The target was ribosomal RNA small subunit methyltransferase E from Flavobacteriales.

Target sequence: MHHFWGLRQGSNLILSEEEARHARSVLRINDGDPVRVLDGLGSAWDGPIRFVGKREAVVADAVELPNYGTVSGHLHLYLAPTKNADRTEWLLEKAVEMGIHAVTLLECARSERKHLKHDRLVRVMQAACKQSQKGLLPVLNGPIPFNQAVAQCTESRKAIAALVEGSKSSFLPSELRTSPDHSWAVFIGPEGDFTPAEVDEAQRAGFDLVHLGPHRLRTETAGLYAVAAFAQRSENV

Starting nanobody, numbered sequentially along the chain: DVQLVESGGGLVQPGGSLRLSCAASESFFYTIPMAWYRQGPGEQRELVAVIMFLGLTVYADSVKGRFTISRDNAKNMVYLLMSNLRPEDTAVYYCNRYRGGPWGQGTQVTVSS

Modelled complex:
């Protein structure tokens, strides 16, 4: 089953010219063939494709598949981008595969300021949604300063992962494994970690200082670990 | 909360062109579908164009081939390039999230000789 991006308009899904051309010319899909359309808002839609003129395609009378590929709950990853953009892209790709809901990029004291290629990050996430069959394209924000992110964070559980000295709880303690309705935020720092001052600011704002197990992890690995732990929690064994 | 400010409207002759701009106050628009709507005198607000992610666009039949929606995620901007304007394109134009609200004040486009 081929997956395409489309916009719902009534009972129809409208494919862009780019998607229509890909379906017709690259994948050689025929008029009337069954396809699945991702709306980017959480649903997939099944129906027959109809090519209209040279540039357009419609999927008429489509049947909704709600919460398509959705992980229960809500995880918001706050991430200081890595120096090597490939690692950030890799993390975003894998986070989408595991059902991340939102990503905010951070500017931290120990992160290097760099020009982000936002269009490339969006394309990586789009491709990951198609590959892993996700109806939701996660929200992508930022970069925003660390202090602004702390002040704006409203998730019911707010966690900051850091190697700084202090009393730490597990990111996923056993008593939280079966709590599918919570919204969680997790802050993952740059290669140089968060500063003690940054951790203190977050803790004053109600963040839990957490660890991601017993091993030292690179930024992208730490981010993936947190997303995987959350996804495993929501599957509730 | 996201604030959206429309601009770029004005008076233009038939066949002319205008570029409308929509400035967003927040940076999370990178993946959220954005749309232009319009409301003519005595009419209901109607969808004009949608941009889903980069490169995925949909247009109302009445504006296909004449209007182009685009976005610049780095600047938190959404644009509507209108060409070959007609008197029936006269309306207040609004920018919003697709299926979003509340509405801003919009920007007036008047096509008159």
């Amino acid at each position: 089953m081929h997956h395409f991006w489309g916009l719902r308009q009534g009972s129809n899904l409208i494919l862009s010219e780019e998607e229509a051309r890909h379906a017709r010319s690259v994948l050689r899909i025929n008029d009337g063939d069954p396809v699945r359309v991702l709306d980017g808002l959480g649903s997939a839609w099944d129906g027959p494709i109809r090519f209209v003129g040279k540039r357009e395609a419609v999927v008429a009378d489509a049947v909704e598949l709600p919460n398509y590929g959705t992980v229960s709950g809500h995880l918001h990853l706050y991430l200081a981008p890595t120096k090597n953009a490939d690692r950030t892209e890799w993390l975003l790709e894998k986070a989408v595969e595991m059902g991340i809901h939102a990503v905010t990029l951070l500017e931290c004291a120990r992160s290097e300021r760099k020009h982000l290629k936002h269009d490339r990050l969006v394309r990586v996430m789009q491709a990951a949604c198609k590959q892993s069959q996700k109806g939701l394209l996660p929200v992508l924000n930022g970069p925003i300063p660390f202090n602004q992110a702390v002040a704006q964070c409203t998730e019911s559980r707010k966690a900051i992962a850091a190697l700084v000295e202090g009393s730490k709880s597990s990111f996923l303690p056993s008593e939280l494994r079966t709590s599918p309705d919570h919204s969680w935020a997790v802050f993952i720092g740059p290669e140089g970690d968060f500063t003690p001052a940054e951790v203190d600011e977050a803790q004053r704002a109600g963040f839990d200082l957490v660890h991601l197990g017993p091993h030292r992890l690179r930024t992208e690995t730490a981010g993936l670990y947190a997303v995987a732990a959350f996804a495993q929690r929501s599957e509730n064994v | 909360d996201v604030q959206l400010v429309e601009s770029g409207g004005g008076l233009v002759q038939p066949g002319g062109s205008l570029r409308l701009s929509c400035a967003a106050s927040e940076s999370f628009f990178y993946t959220i579908p954005m749309a232009w709507y319009r409301q003519g005198p005595g009419e209901q607000r109607e969808l004009v164009a949608v941009i889903m992610f980069l490169g995925l666009t949909v247009y109302a039949d009445s504006v296909k081939g004449r209007f182009t929606i685009s976005r610049d995620n780095a600047k938190n901007m959404v644009y509507l390039l209108m060409s070959n304007l007609r008197p029936e394109d006269t309306a207040v134009y609004y920018c919003n999230r697709y299926r979003g609200g509340p509405w801003g004040q919009g920007t007036q486009v008047t096509v008159s000789s």

All structures and binding effects described here came from computation rather than measurement.

The first variant, F29L+F53G+L54V+L56I, outperformed the starting design in silico and became the parent. In CDR2, G53 gave up the phenylalanine's packing on target W5, Q126 and L137. V54 reached beyond target D119 to the helical residues V122 and R123, and its backbone hydrogen-bonded to Q126. Binder I56 kept target W5 and exchanged S16 for Q126, while binder M52 gained W5, D39 and G40. In CDR1, L29 only grazed target L140. Removing the ring may have let CDR2 settle closer, although no substitution was tested alone.

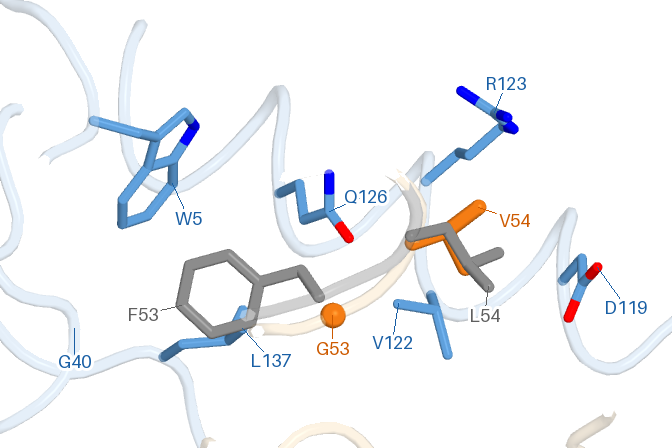
L54V and F53G near target W5, V122, R123 and Q126, with old side chains in gray, new ones in orange and target residues in blue. Dashes in these pictures mark polar contacts in a single prediction; the description keeps to bonds found in a majority of the models.

T57N+Y98W+R99L was predicted to impair binding severely. In CDR3, W98 packed on target L7 and R8 but lost the tyrosine's contact with L41 and its hydrogen bond to the R8 backbone. L99 removed a positive charge near target R8 yet found no stable contact, and N57 in CDR2 remained peripheral. The lost tyrosine interactions may have outweighed any relief of repulsion.

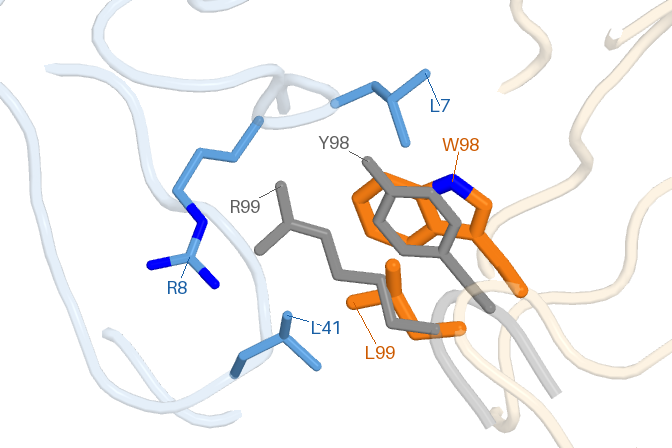
Y98W and R99L beside target L7, R8 and L41.

For Y30R+G53K+V54I, the predicted effect was strongly negative, and no reliable binding mode emerged. In the parent, binder Y30 and G53 made only light contacts, whereas V54 rested against the target helix. Two added positive charges and a larger residue 54 may have suited this partly hydrophobic surface poorly, but their effects could not be separated.

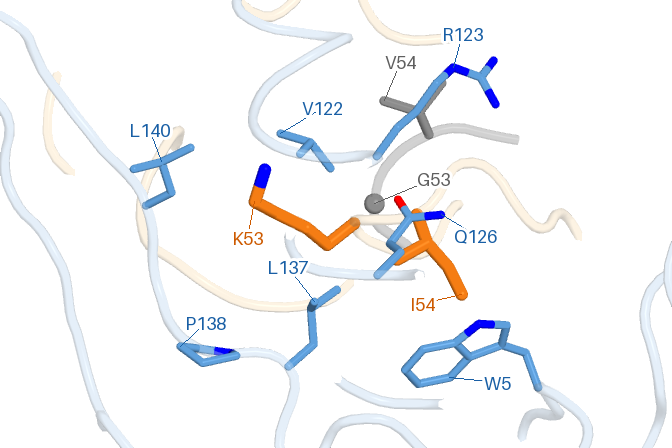
V54I and G53K overlaid on the parent's pose, near target V122, R123, Q126 and L137.

M52Y alone underperformed the parent by a wide margin in silico and could not be placed with confidence. The flexible CDR2 methionine had fitted among target W5, L7, D39 and G40, a space that was probably too tight for a rigid aromatic ring.

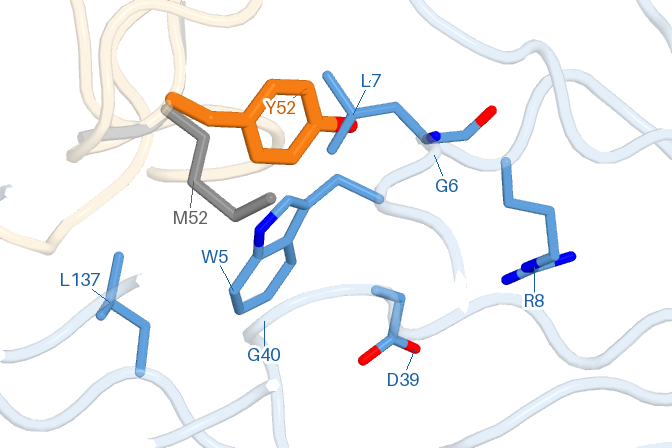
M52Y overlaid on the parent's pose, among target W5, L7, D39 and G40.

V54H also had a large negative predicted effect, leaving the binding mode uncertain. Binder V54 had packed along target D119, V122 and R123, with its backbone bonded to Q126. Histidine, bulkier and more polar, probably could not reproduce that close fit.

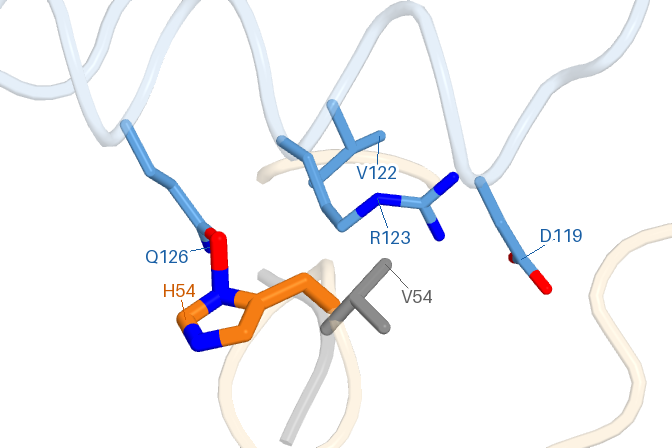
V54H beside target D119, V122, R123 and Q126.

With V54L+I56L+Y98G+R99Y, predicted binding deteriorated sharply, and the complex was not reliably modelled. The two leucines restored starting residues in CDR2, while G98 removed the CDR3 side chain that had contacted target L7, R8 and L41. Either change could have contributed, as could Y99.

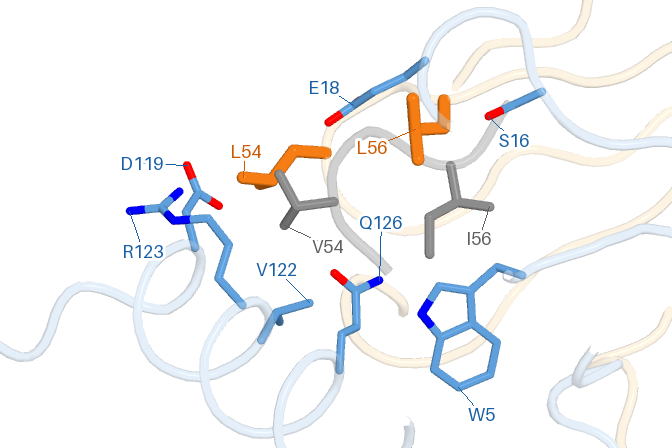
V54L and I56L near target W5, S16, V122 and Q126.

The single reversion L29F was predicted to impair binding greatly and gave no dependable pose. Binder L29 had merely brushed target L140, and phenylalanine had been accommodated in the starting design, so the contacts did not explain the result.

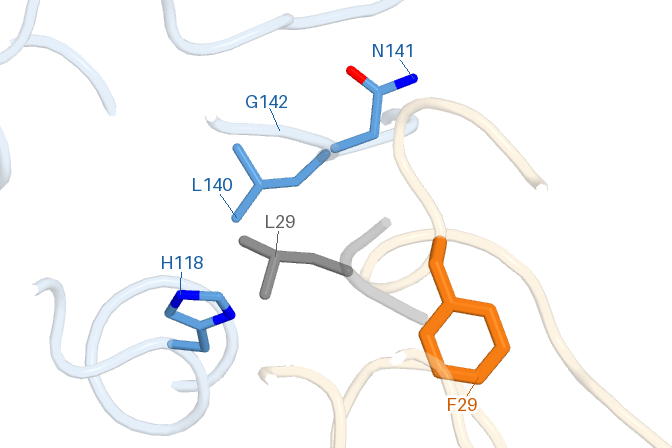
L29F overlaid on the parent's pose, near target H118, L140 and N141.

Y30I+V58T+R99Q fell far below the parent in silico, again without a well-defined complex. The variant removed a CDR1 aromatic ring, neutralized the binder charge near target R8, and put a hydroxyl where binder V58 had packed on target L7 and I14. Polarity at that hydrophobic contact was one possible cost.

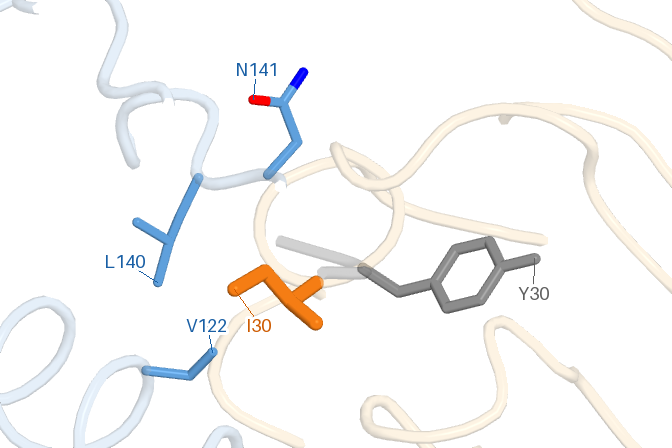
Y30I overlaid on the parent's pose, near target V122, L140 and N141.

G55S was predicted to improve binding, and this variant became the parent. The CDR2 glycine had lain loosely against target E18, whereas serine hydrogen-bonded to target Q126. Framework L47 also gained contact with target Q9. The small polar side chain plausibly secured the loop without crowding it.

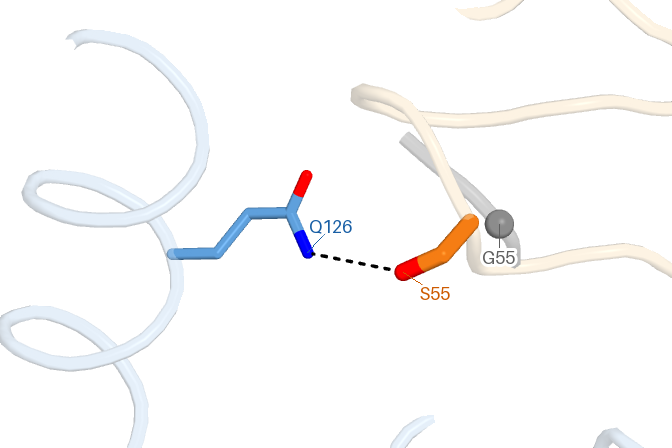
G55S beside target Q126.

The predicted effect of F28Y+M52N+G53F was positive, so all three substitutions were carried forward. The nanobody shifted on the target. Binder N52 retained only target L7, while the restored F53 packed on W5, D39, G40 and L137, taking over much of the methionine's former site. The smaller residue 52 may therefore have made room for the ring. In CDR1, Y28 stayed marginal, L29 lost target N141, and Y30 lost its packing and backbone hydrogen bond with target L140. Binder E26, however, gained hydrogen bonds to target N141 and Q148 and packed on I144. The benefit could not be assigned to any one substitution.

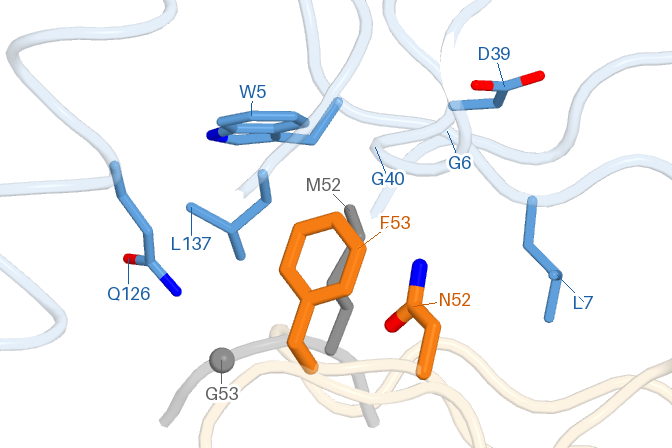
M52N and G53F among target W5, L7, D39, G40 and L137.

S27Y underperformed the new parent in silico. The CDR1 serine had rested on target G142, with a hydrogen bond between their backbones. Tyrosine packed on target N141 instead, and although binder Y28 picked up contacts with N141 and G142, binder E26 lost N141, I144 and Q148. The larger side chain appeared to displace this stretch of the loop.

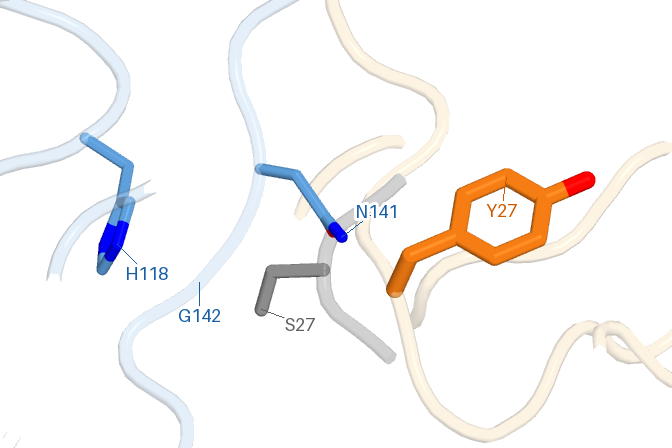
S27Y near target H118, N141 and G142.

Y28F+Y30R+V58S was predicted to weaken binding substantially. Binder R30 kept target H118 and formed a salt bridge with D119, but no longer packed on V122. Binder S58 kept target L7 and hydrogen-bonded to Q9, while F28 remained at the edge. The new polar bonds apparently did not offset the reduced packing and the loss of binder E26's contacts with target N141, I144 and Q148.

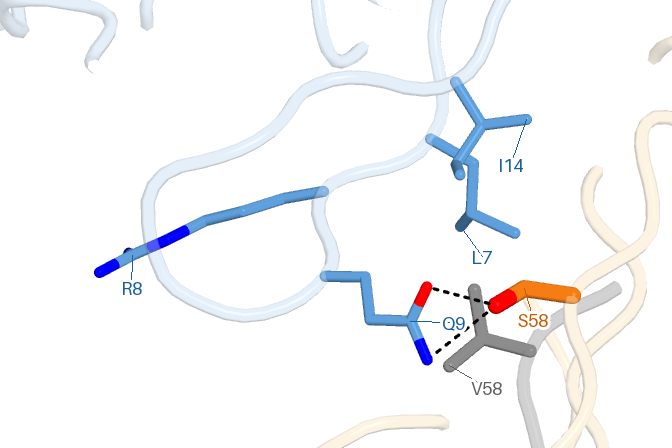
V58S beside target L7, Q9 and I14.

F53R had a strongly negative predicted effect, and no convincing pose was found. The binder's phenylalanine had lain among target W5, D39, G40 and L137. Even with the acidic D39 nearby, this site probably disfavored a long, charged side chain, consistent with the earlier variant containing K53.

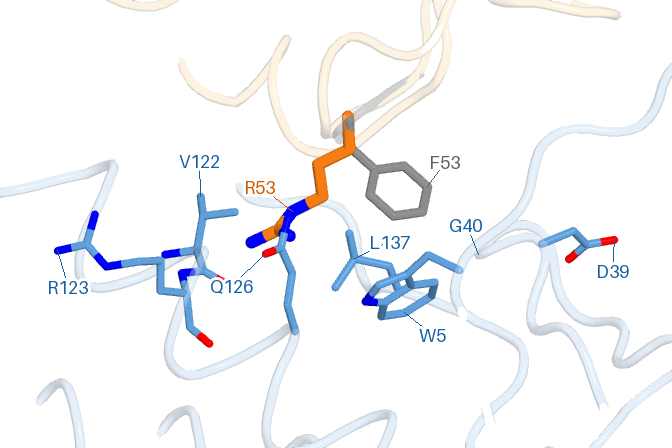
F53R overlaid on the parent's pose, among target W5, D39, G40 and L137.

Tested alone, Y30I underperformed heavily in silico. Isoleucine still packed on target H118 and V122, but binder E26 lost its hold on target N141 and I144, and binder S27 lost its backbone hydrogen bond to target G142. The tyrosine may thus have helped position the rest of CDR1.

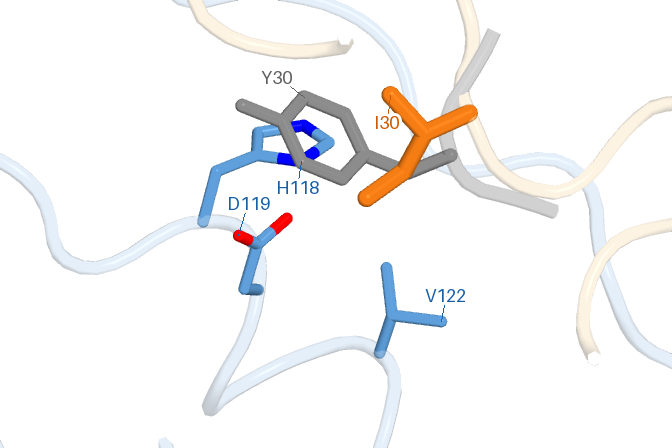
Y30I beside target H118, D119 and V122.

V50P was predicted to impair binding markedly, although proline kept the valine's contact with target L7. Binder V58 gained target I14, and binder Y98 regained L7 and its bond to the R8 backbone, but binder E26 lost N141, I144 and Q148. Proline lacks a backbone amide hydrogen and may have distorted the strand at the base of CDR2, tilting the nanobody.

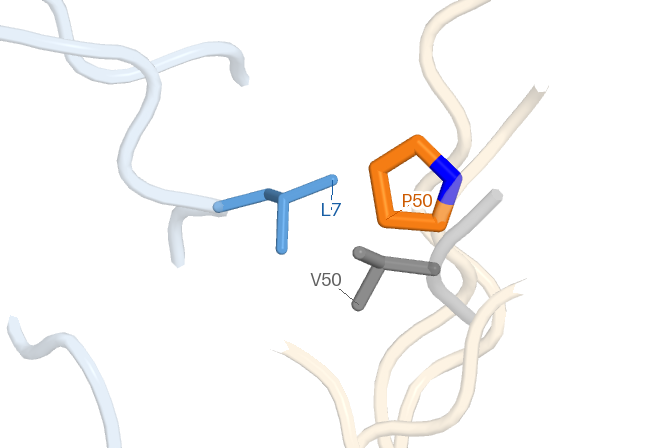
V50P beside target L7.

For S27Q+T31V+P33F+Y98R, the predicted effect was large and negative, with no trustworthy model of the complex. V31 lacked the hydroxyl of a CDR1 threonine that had hydrogen-bonded to the target backbone at P138 and L140. Binder P33 and Y98, both packed on target L41, became bulkier and charged, respectively, and Q27 enlarged the residue facing target G142. Any of these could have been disruptive.

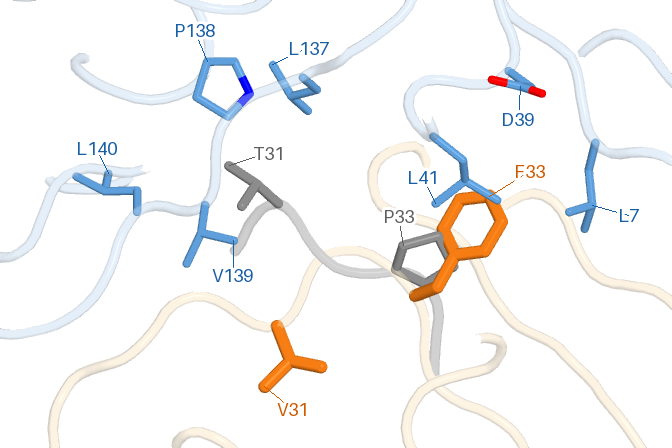
T31V and P33F overlaid on the parent's pose, near target L41, L137, P138 and L140.

The best design was the variant produced by F28Y+M52N+G53F. It had a confidently modelled interface and far outperformed the starting nanobody in silico. Its net substitutions were F28Y+F29L+M52N+L54V+G55S+L56I, with F53 removed and later restored.

Best design: DVQLVESGGGLVQPGGSLRLSCAASESYLYTIPMAWYRQGPGEQRELVAVINFVSITVYADSVKGRFTISRDNAKNMVYLLMSNLRPEDTAVYYCNRYRGGPWGQGTQVTVSS

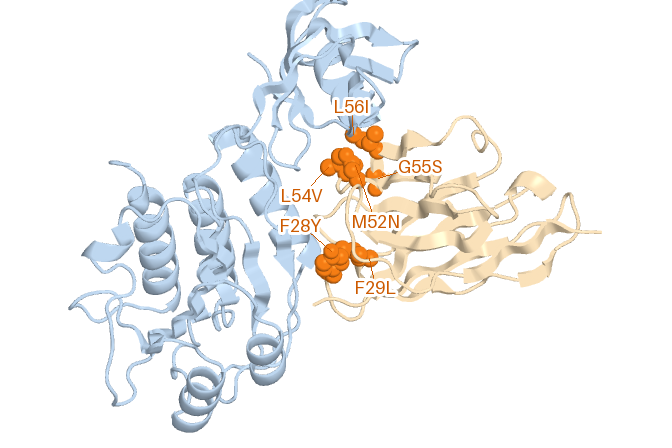
The whole final complex, with the target in pale blue, the binder in pale orange and side chains that differ from the start as orange spheres.

Overall, the predictions favored a binder with a polar anchor in CDR1 and closely fitted, mostly hydrophobic packing in CDR2. In CDR1, they favored E26 hydrogen-bonding to target N141, Q148 and Q152, a small S27 against G142, and an aromatic Y30 on H118 and V122. The best design also kept the hydroxyl-bearing T31 at the target's P138 and L140 backbone, and P33 and CDR3 Y98 on target L41, although these were changed only in combinations. In CDR2, the preferred arrangement placed F53 among target W5, D39, G40 and L137, beside a compact N52, with aliphatic V50, V54, I56 and V58 covering the surface around target W5 and L7. Serine was favored over glycine at binder position 55, although its bond to target Q126 was not evident after the pose shifted.

The predictions disfavored bulky rings at binder positions 27, 29, 52 and 54, positive charge at 53, isoleucine at 30 and proline at 50. No variant that removed the like-charge pairing of binder R99 with target R8 improved on its parent, but each carried other substitutions. New local contacts did not rescue predicted binding in any variant that loosened the binder's E26 anchor.